Recognition of a hemerythrin-like domain-containing protein by a helical minibinder

A surface crowded with carboxylates poses a problem for any partner: its groups are well solvated, and the water stripped from them must be replaced by suitable contacts. The site considered here, on a hemerythrin-like domain-containing protein, was mostly helical and rich in aspartate and glutamate, with histidines, small residues and an arginine among them.

Target sequence: MSSANSDVVALILQDHRRMEELLRTMRNAEADRAGALAEFADLLVAHGEAEEEKVYPDLARREPVDEEDVEHGVHEHQEGNEALLALLEVSDTSSDRWDEKLEDLVSAVTHHLDEEERTLLNDAREHVPDARRAELAEAFTAARAAHLSAGCGTPDSVREIVAKGRREG

Starting binder, 64 residues: QSYAYKQYLKAKRTLEESQEELAAVLASGDDSPASQKLIRKLEKRIRRSQRDIVYFYAPWEAQQ

Here is the predicted structure of the unmutated complex.
């Protein structure tokens, strides 16, 4: 039985499902919304950075893969990070403003997850051999762990990532 | 204005611009490899814009 850890597509999908769980928790006024946001911020940033560093470059080099899909994925990460920052800047988790920014974040992130699964993840399944997906799984896991260890989801770190994205975009 | 509304408007604008550009390329009669690649790129952009219009309309409508 093959392990999910041996396929970068499976790892990416596991992260997507966890993101969706955390977004649902944040929508629940009776939950620890701030704690869920803190975990979501770490996951979103670490995941997106690891994809851009280790996975997207491999996909972009493959002739059948549409480079515009990779560029779109990077753009959607930027939009997700911007929506995340806007929510992180709202201190009162019970306010209407917090709920409004949460819905912006949900819209941006769920759109990206759907687009990536429909395009880039299908490209990876079709055009990236199993052995290579296993190598990418190791690289993705290491990069994600490094970003998590660096505190990538703190408000200061998210501000830096958003500022970087605006300069490059 | 909400993120969904902004994205809905962006998708409508992108759809219109891409349809106009596609029509112009087709009318030019240029069937070079570069032109064929541009046509495929525009067609894909049109399909994505059409999906985005639908995707972002529902959250925008719910906020009304």

In the starting model, the binder's second helix laid K41, K44, R45, R48 and R51 along target D66, D69, E68 and E115, while binder D52, Y55 and F56 gathered around target H111. From the first helix, Y3 and K10 reached target E79. All structures and outcomes were computed, not measured, with each effect judged by comparing predicted interfaces. Each design was made from, and compared with, the best so far, called the working design.

1. With R to Y at position 51, the modelled interface improved. The arginine had formed a salt bridge with target E115, but also lay against the like charge of target R118. Tyrosine kept the packing on R118 and hydrogen-bonded to both it and target D114, while binder Y55 gained contacts with target T110 and D114. Relief of repulsion and the new hydrogen bonds probably outweighed the lost ion pair. The substitution was kept.

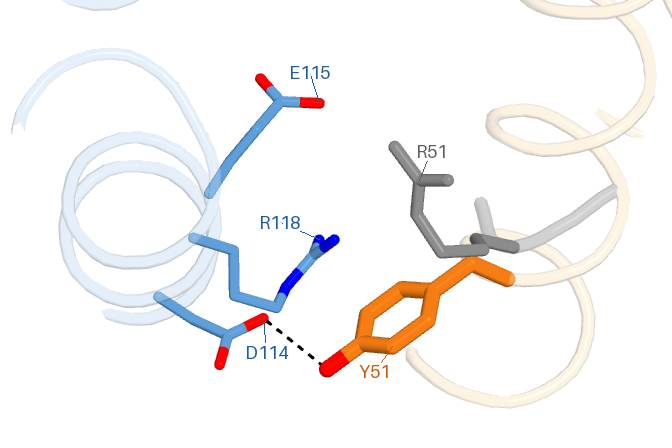
R to Y at position 51, with the old side chain in gray, the new one in orange, and target D114, E115 and R118 in blue. In every panel, a dashed line is a polar contact in that particular model; the description keeps to bonds found in a majority of the models.

2. Y to W at position 55, F to L at position 56 and E to L at position 61 together brought a large predicted loss. Binder Y55 had hydrogen-bonded to target T110 and the backbone of H111, and both aromatic rings had rested on H111, whereas E61 had no regular partner. The new binder could not be placed reliably, so its contacts could not identify the cause. The working design was retained.

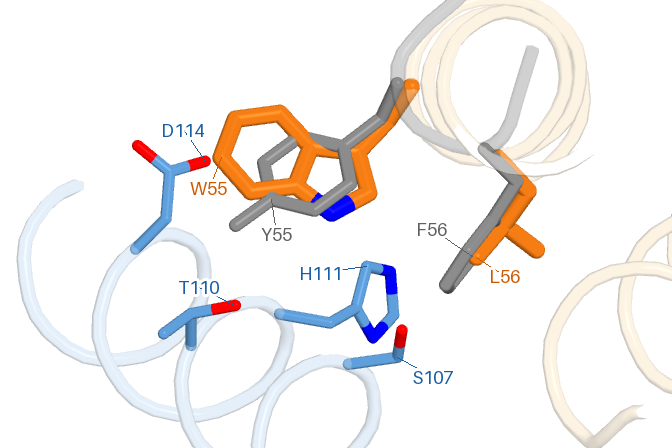
Y to W at position 55 and F to L at position 56, with target S107, T110, H111 and D114.

3. Combining K to I at position 44 with D to K at position 52 was predicted to be very harmful. Binder K44 had paired with target D66 and D69, and D52 had hydrogen-bonded to target H111, despite lying near the like charge of E115. No dependable binding geometry emerged. Isoleucine cannot form salt bridges and charged lysine cannot accept a hydrogen bond, so either change might have been responsible. Both were discarded.

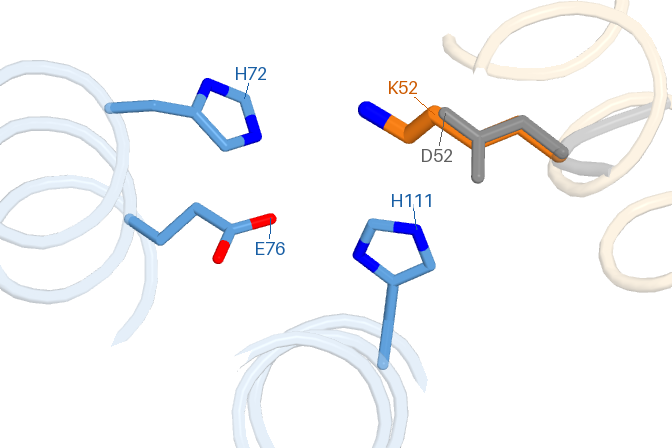
D to K at position 52, laid onto the earlier pose beside target H72, E76 and H111.

4. Y to F at position 3 together with Y to W at position 55 was expected to enhance affinity. F3 gave up the hydroxyl's hydrogen bond to target E79 but stayed seated against E79, D104, S107 and A108, and binder Q7 now bonded to E79. W55 replaced the tyrosine's hydrogen bonds with packing across target T110, H111 and D114. Ring contact apparently mattered more than either hydroxyl, although the gain could not be divided between the substitutions. Both were carried forward.

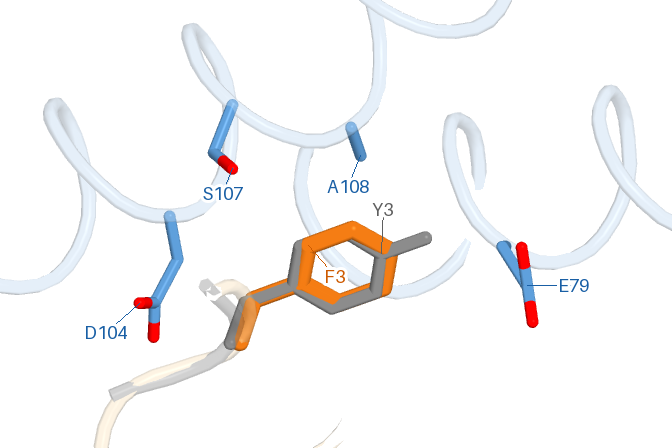
Y to F at position 3, with target E79, D104, S107 and A108.

5. After R to Y at position 48, Y to W at position 51 and W to T at position 55, the modelled interface deteriorated sharply. Binder R48 had linked target D69 and E115 while lying on H72, Y51 had bonded to target D114 and R118, and W55 had covered the patch around target H111. With three neighboring contacts altered at once, the binder's placement became uncertain and no single cause could be assigned. The set was dropped.

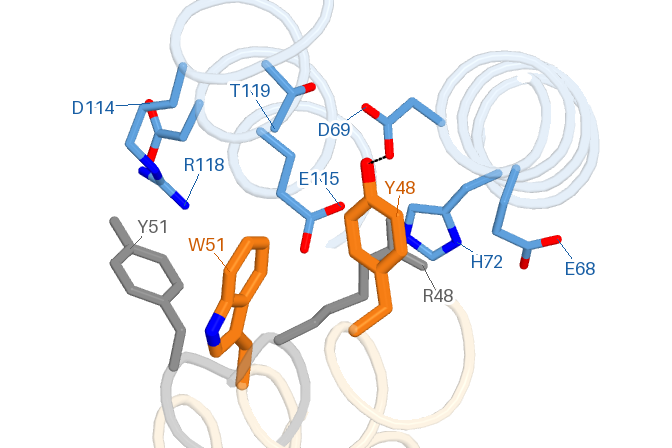
R to Y at position 48 and Y to W at position 51, with target residues including D69, H72, D114, E115 and R118.

6. Q to K at position 7, S to N at position 18 and S to T at position 35 gave a predicted gain. At position 7, a hydrogen bond to target E79 became a salt bridge, while the other two positions had no lasting contact before or after. The ion pair was the only evident change at the interface, but that did not establish it as the cause. All three entered the working design.

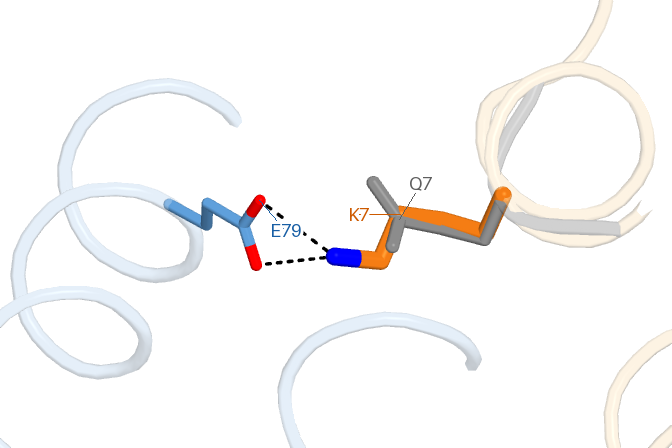
Q to K at position 7, with target E79.

7. F to Y at position 3, paired with K to R at position 44, was computed to be highly unfavorable. The binder adopted a different pose. Y3 lay against target E100 and D104, away from the phenylalanine's other partners, and R44 kept target D69 but exchanged D66 for E68 and H72. Tyrosine had fitted the original seat in the starting design, so its hydroxyl alone was not an obvious explanation. Neither substitution was kept.

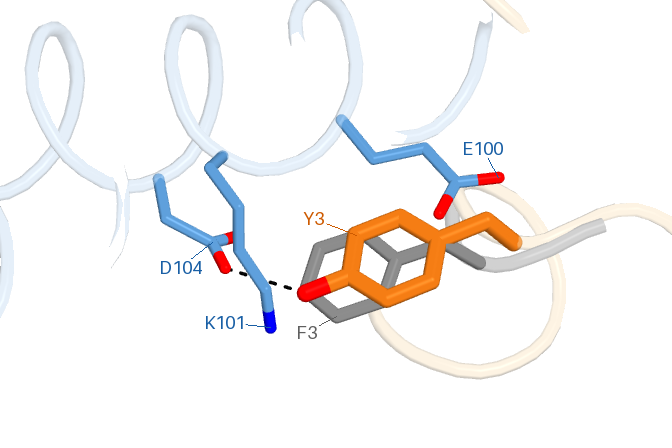
F to Y at position 3, with the old binder laid onto the new pose beside target E100, K101 and D104.

8. R to E at position 47 was expected to reduce affinity greatly. The arginine had made no consistent contact. In a shifted pose, the glutamate packed against and hydrogen-bonded to target H111, but came close to target E115. Reversing a charge near so acidic a surface plausibly weakened the overall attraction, even though no salt bridge was there to break. R47 stayed.

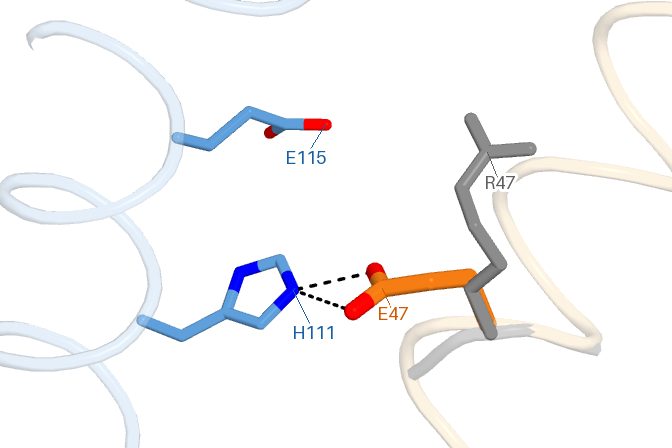
R to E at position 47, with the old binder laid onto the new pose beside target H111 and E115.

9. I to V at position 46 was predicted to be harmless, though it offered no gain. Neither side chain engaged the target, and the binder seemed to tolerate the loss of one methylene group. The working design kept isoleucine.

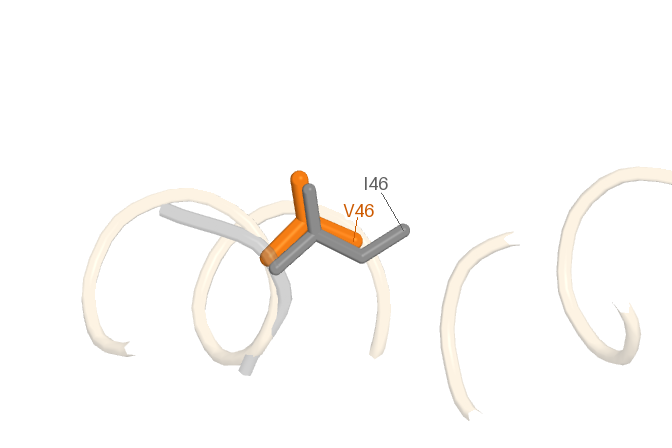
I to V at position 46, with no target residue near enough to be drawn.

10. E to D at position 61 left the modelled interface essentially unchanged. The substitution preserved the charge and shortened a side chain near the end of the second helix, where neither version had a steady partner. It was not adopted.

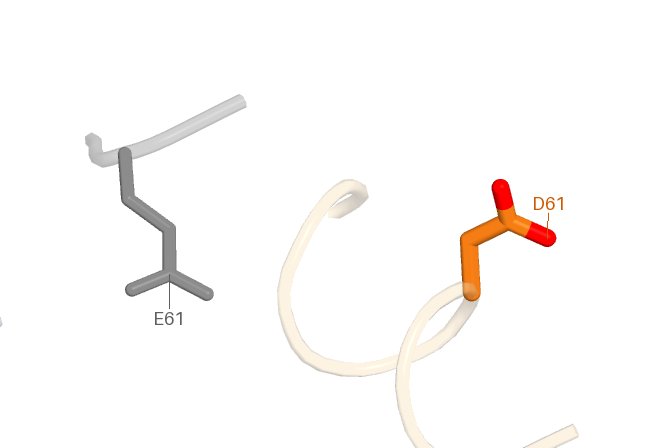
E to D at position 61, with the old binder laid onto the new pose and no target residue within drawing range.

11. E to Q at position 61 was computed to be neutral. Glutamine, like glutamate, formed no persistent contact, which suggested that the negative charge here mattered little. E61 remained.

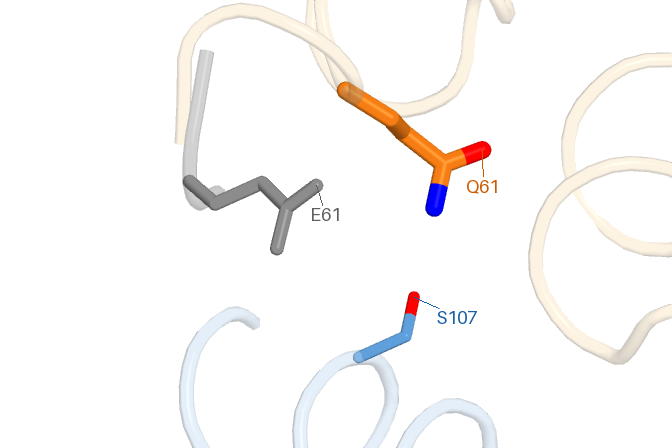
E to Q at position 61, with the old binder laid onto the new pose beside target S107.

12. K to M at position 7, E to Q at position 61 and Q to F at position 64 produced neither a predicted gain nor a loss. Methionine only grazed target E79, the lysine's former salt-bridge partner. The previously unengaged positions 61 and 64 now reached the target: Q61 hydrogen-bonded to S107, F64 lay against E20, V106 and T110, and both made backbone hydrogen bonds to R27. These changes may have cancelled out, or each may have counted for little. None was retained.

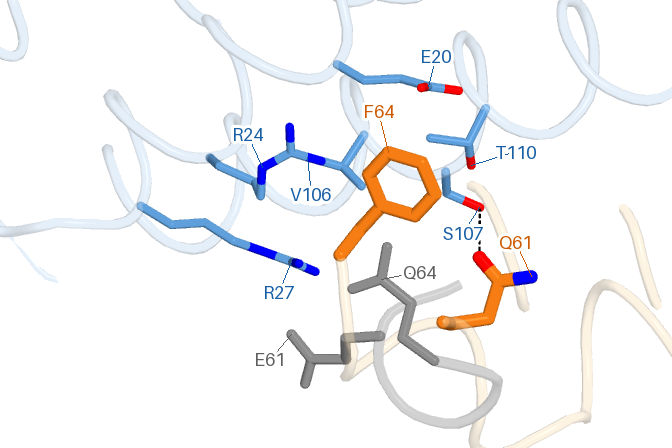
Q to F at position 64 and E to Q at position 61, with the old binder laid onto the new pose beside target E20, R27, V106, S107 and T110.

13. With K to R at position 44, W to Y at position 55 and E to L at position 61, the modelled interface deteriorated. R44 paired only with target D66, where lysine had also held D69. Y55 lost the tryptophan's contacts, and position 61 remained free. Binder F56, Y57 and W60 picked up packing on target T110, H111 and S107, respectively, apparently without making up the difference. Positions 44 and 55 were both plausible sources of the loss, and the working design stood.

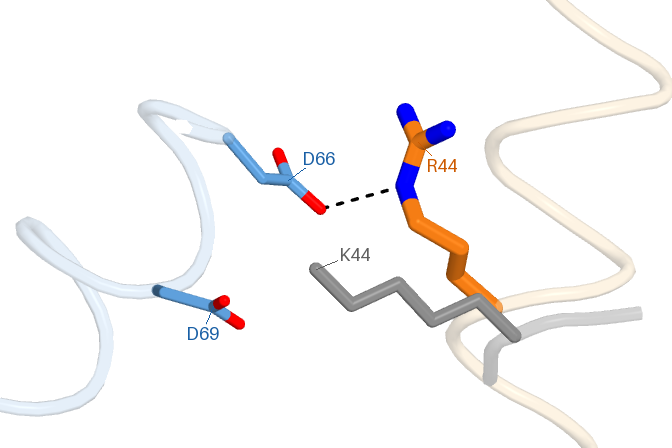
K to R at position 44, with target D66 and D69.

14. F to L at position 56 caused a large predicted loss. Phenylalanine had rested on target H111, which leucine scarcely reached. Binder W55 also lost its contact with target D114, although K7 now met H111. The flat ring probably suited the imidazole and helped to position the adjacent tryptophan, and its removal could have accounted for much of the loss in design 2. F56 was retained.

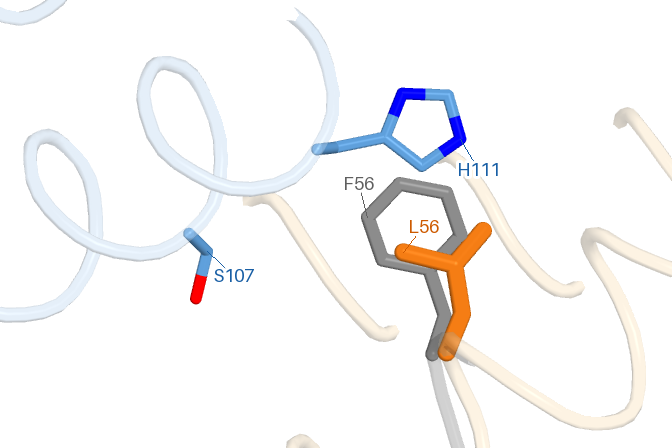
F to L at position 56, with target S107 and H111.

15. P to T at position 59 was predicted to be helpful. Proline had made no regular contact and threonine merely brushed target S107, but binder Q63 gained a hydrogen bond to that serine. Proline lacks the amide hydrogen used in helical bonding, so replacing it may have let the end of the helix settle toward the target. The substitution was carried forward.

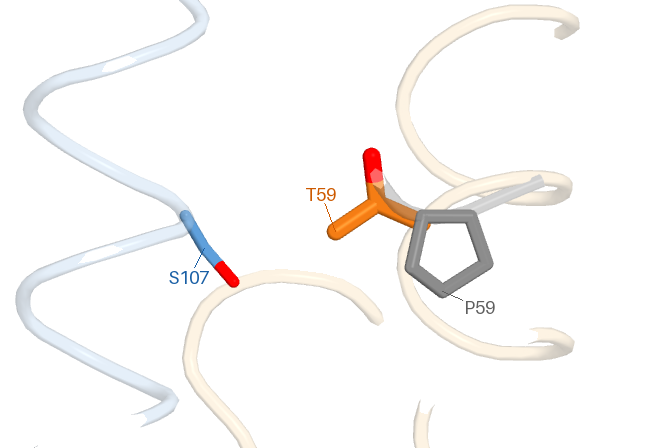
P to T at position 59, with target S107.

16. K to A at position 7 was expected to leave affinity about the same. The salt bridge to target E79 disappeared, and alanine made no contact in its place. As with methionine in design 12, the ion pair seemed dispensable, perhaps because water solvated the separate charges nearly as well. The contacts therefore left the gain in design 6 unexplained. The working design kept lysine.

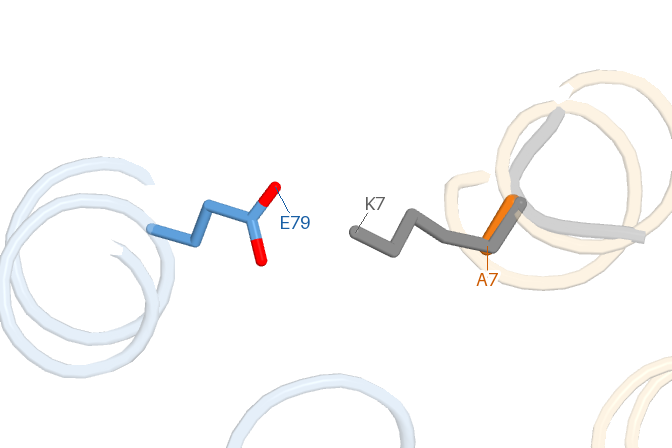
K to A at position 7, with target E79.

Design 15 was the best overall, with a confidently modelled interface predicted to be far better than the starting one. Its substituted residues were F3, K7, N18, T35, Y51, W55 and T59.

Final binder: QSFAYKKYLKAKRTLEENQEELAAVLASGDDSPATQKLIRKLEKRIRRSQYDIVWFYATWEAQQ

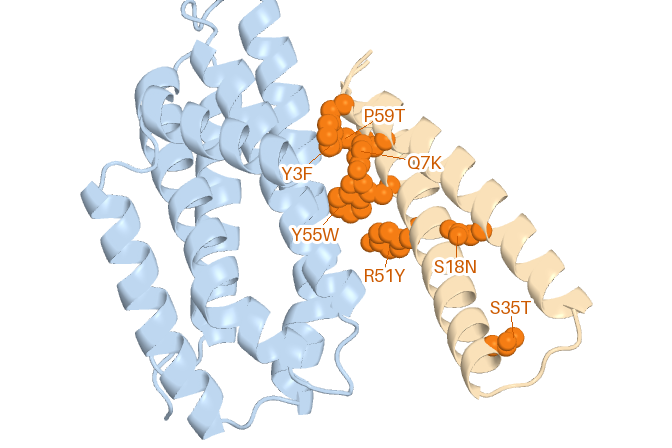
The final complex, with the target in pale blue, the binder in pale orange and the side chains that differ from the start as orange spheres.

For this target, the predictions favored positive charge opposite the acidic cluster and aromatic rings on the mixed surface beside it. Binder K41 and R45 paired with target E68, K44 with D66 and D69, and R48 with D69 and E115, although none was varied alone. Beside target R118, binder position 51 did better with a neutral, hydrogen-bonding tyrosine than with arginine. Target H111 was best served by binder D52, the broad ring of W55 and, most clearly, the ring of F56. Binder F3 covered target E79, D104, S107 and A108 without needing a hydroxyl, and threonine was preferred to proline at position 59, with binder Q63 bonding to target S107 and the backbone of E103.

The predictions argued against leucine at binder position 56 and glutamate at position 47. Every design that replaced K44, R48 or D52 also fared worse, though always with other substitutions present. Positions 7, 46 and 61 allowed some latitude, and extra contacts from position 64 brought no evident predicted benefit.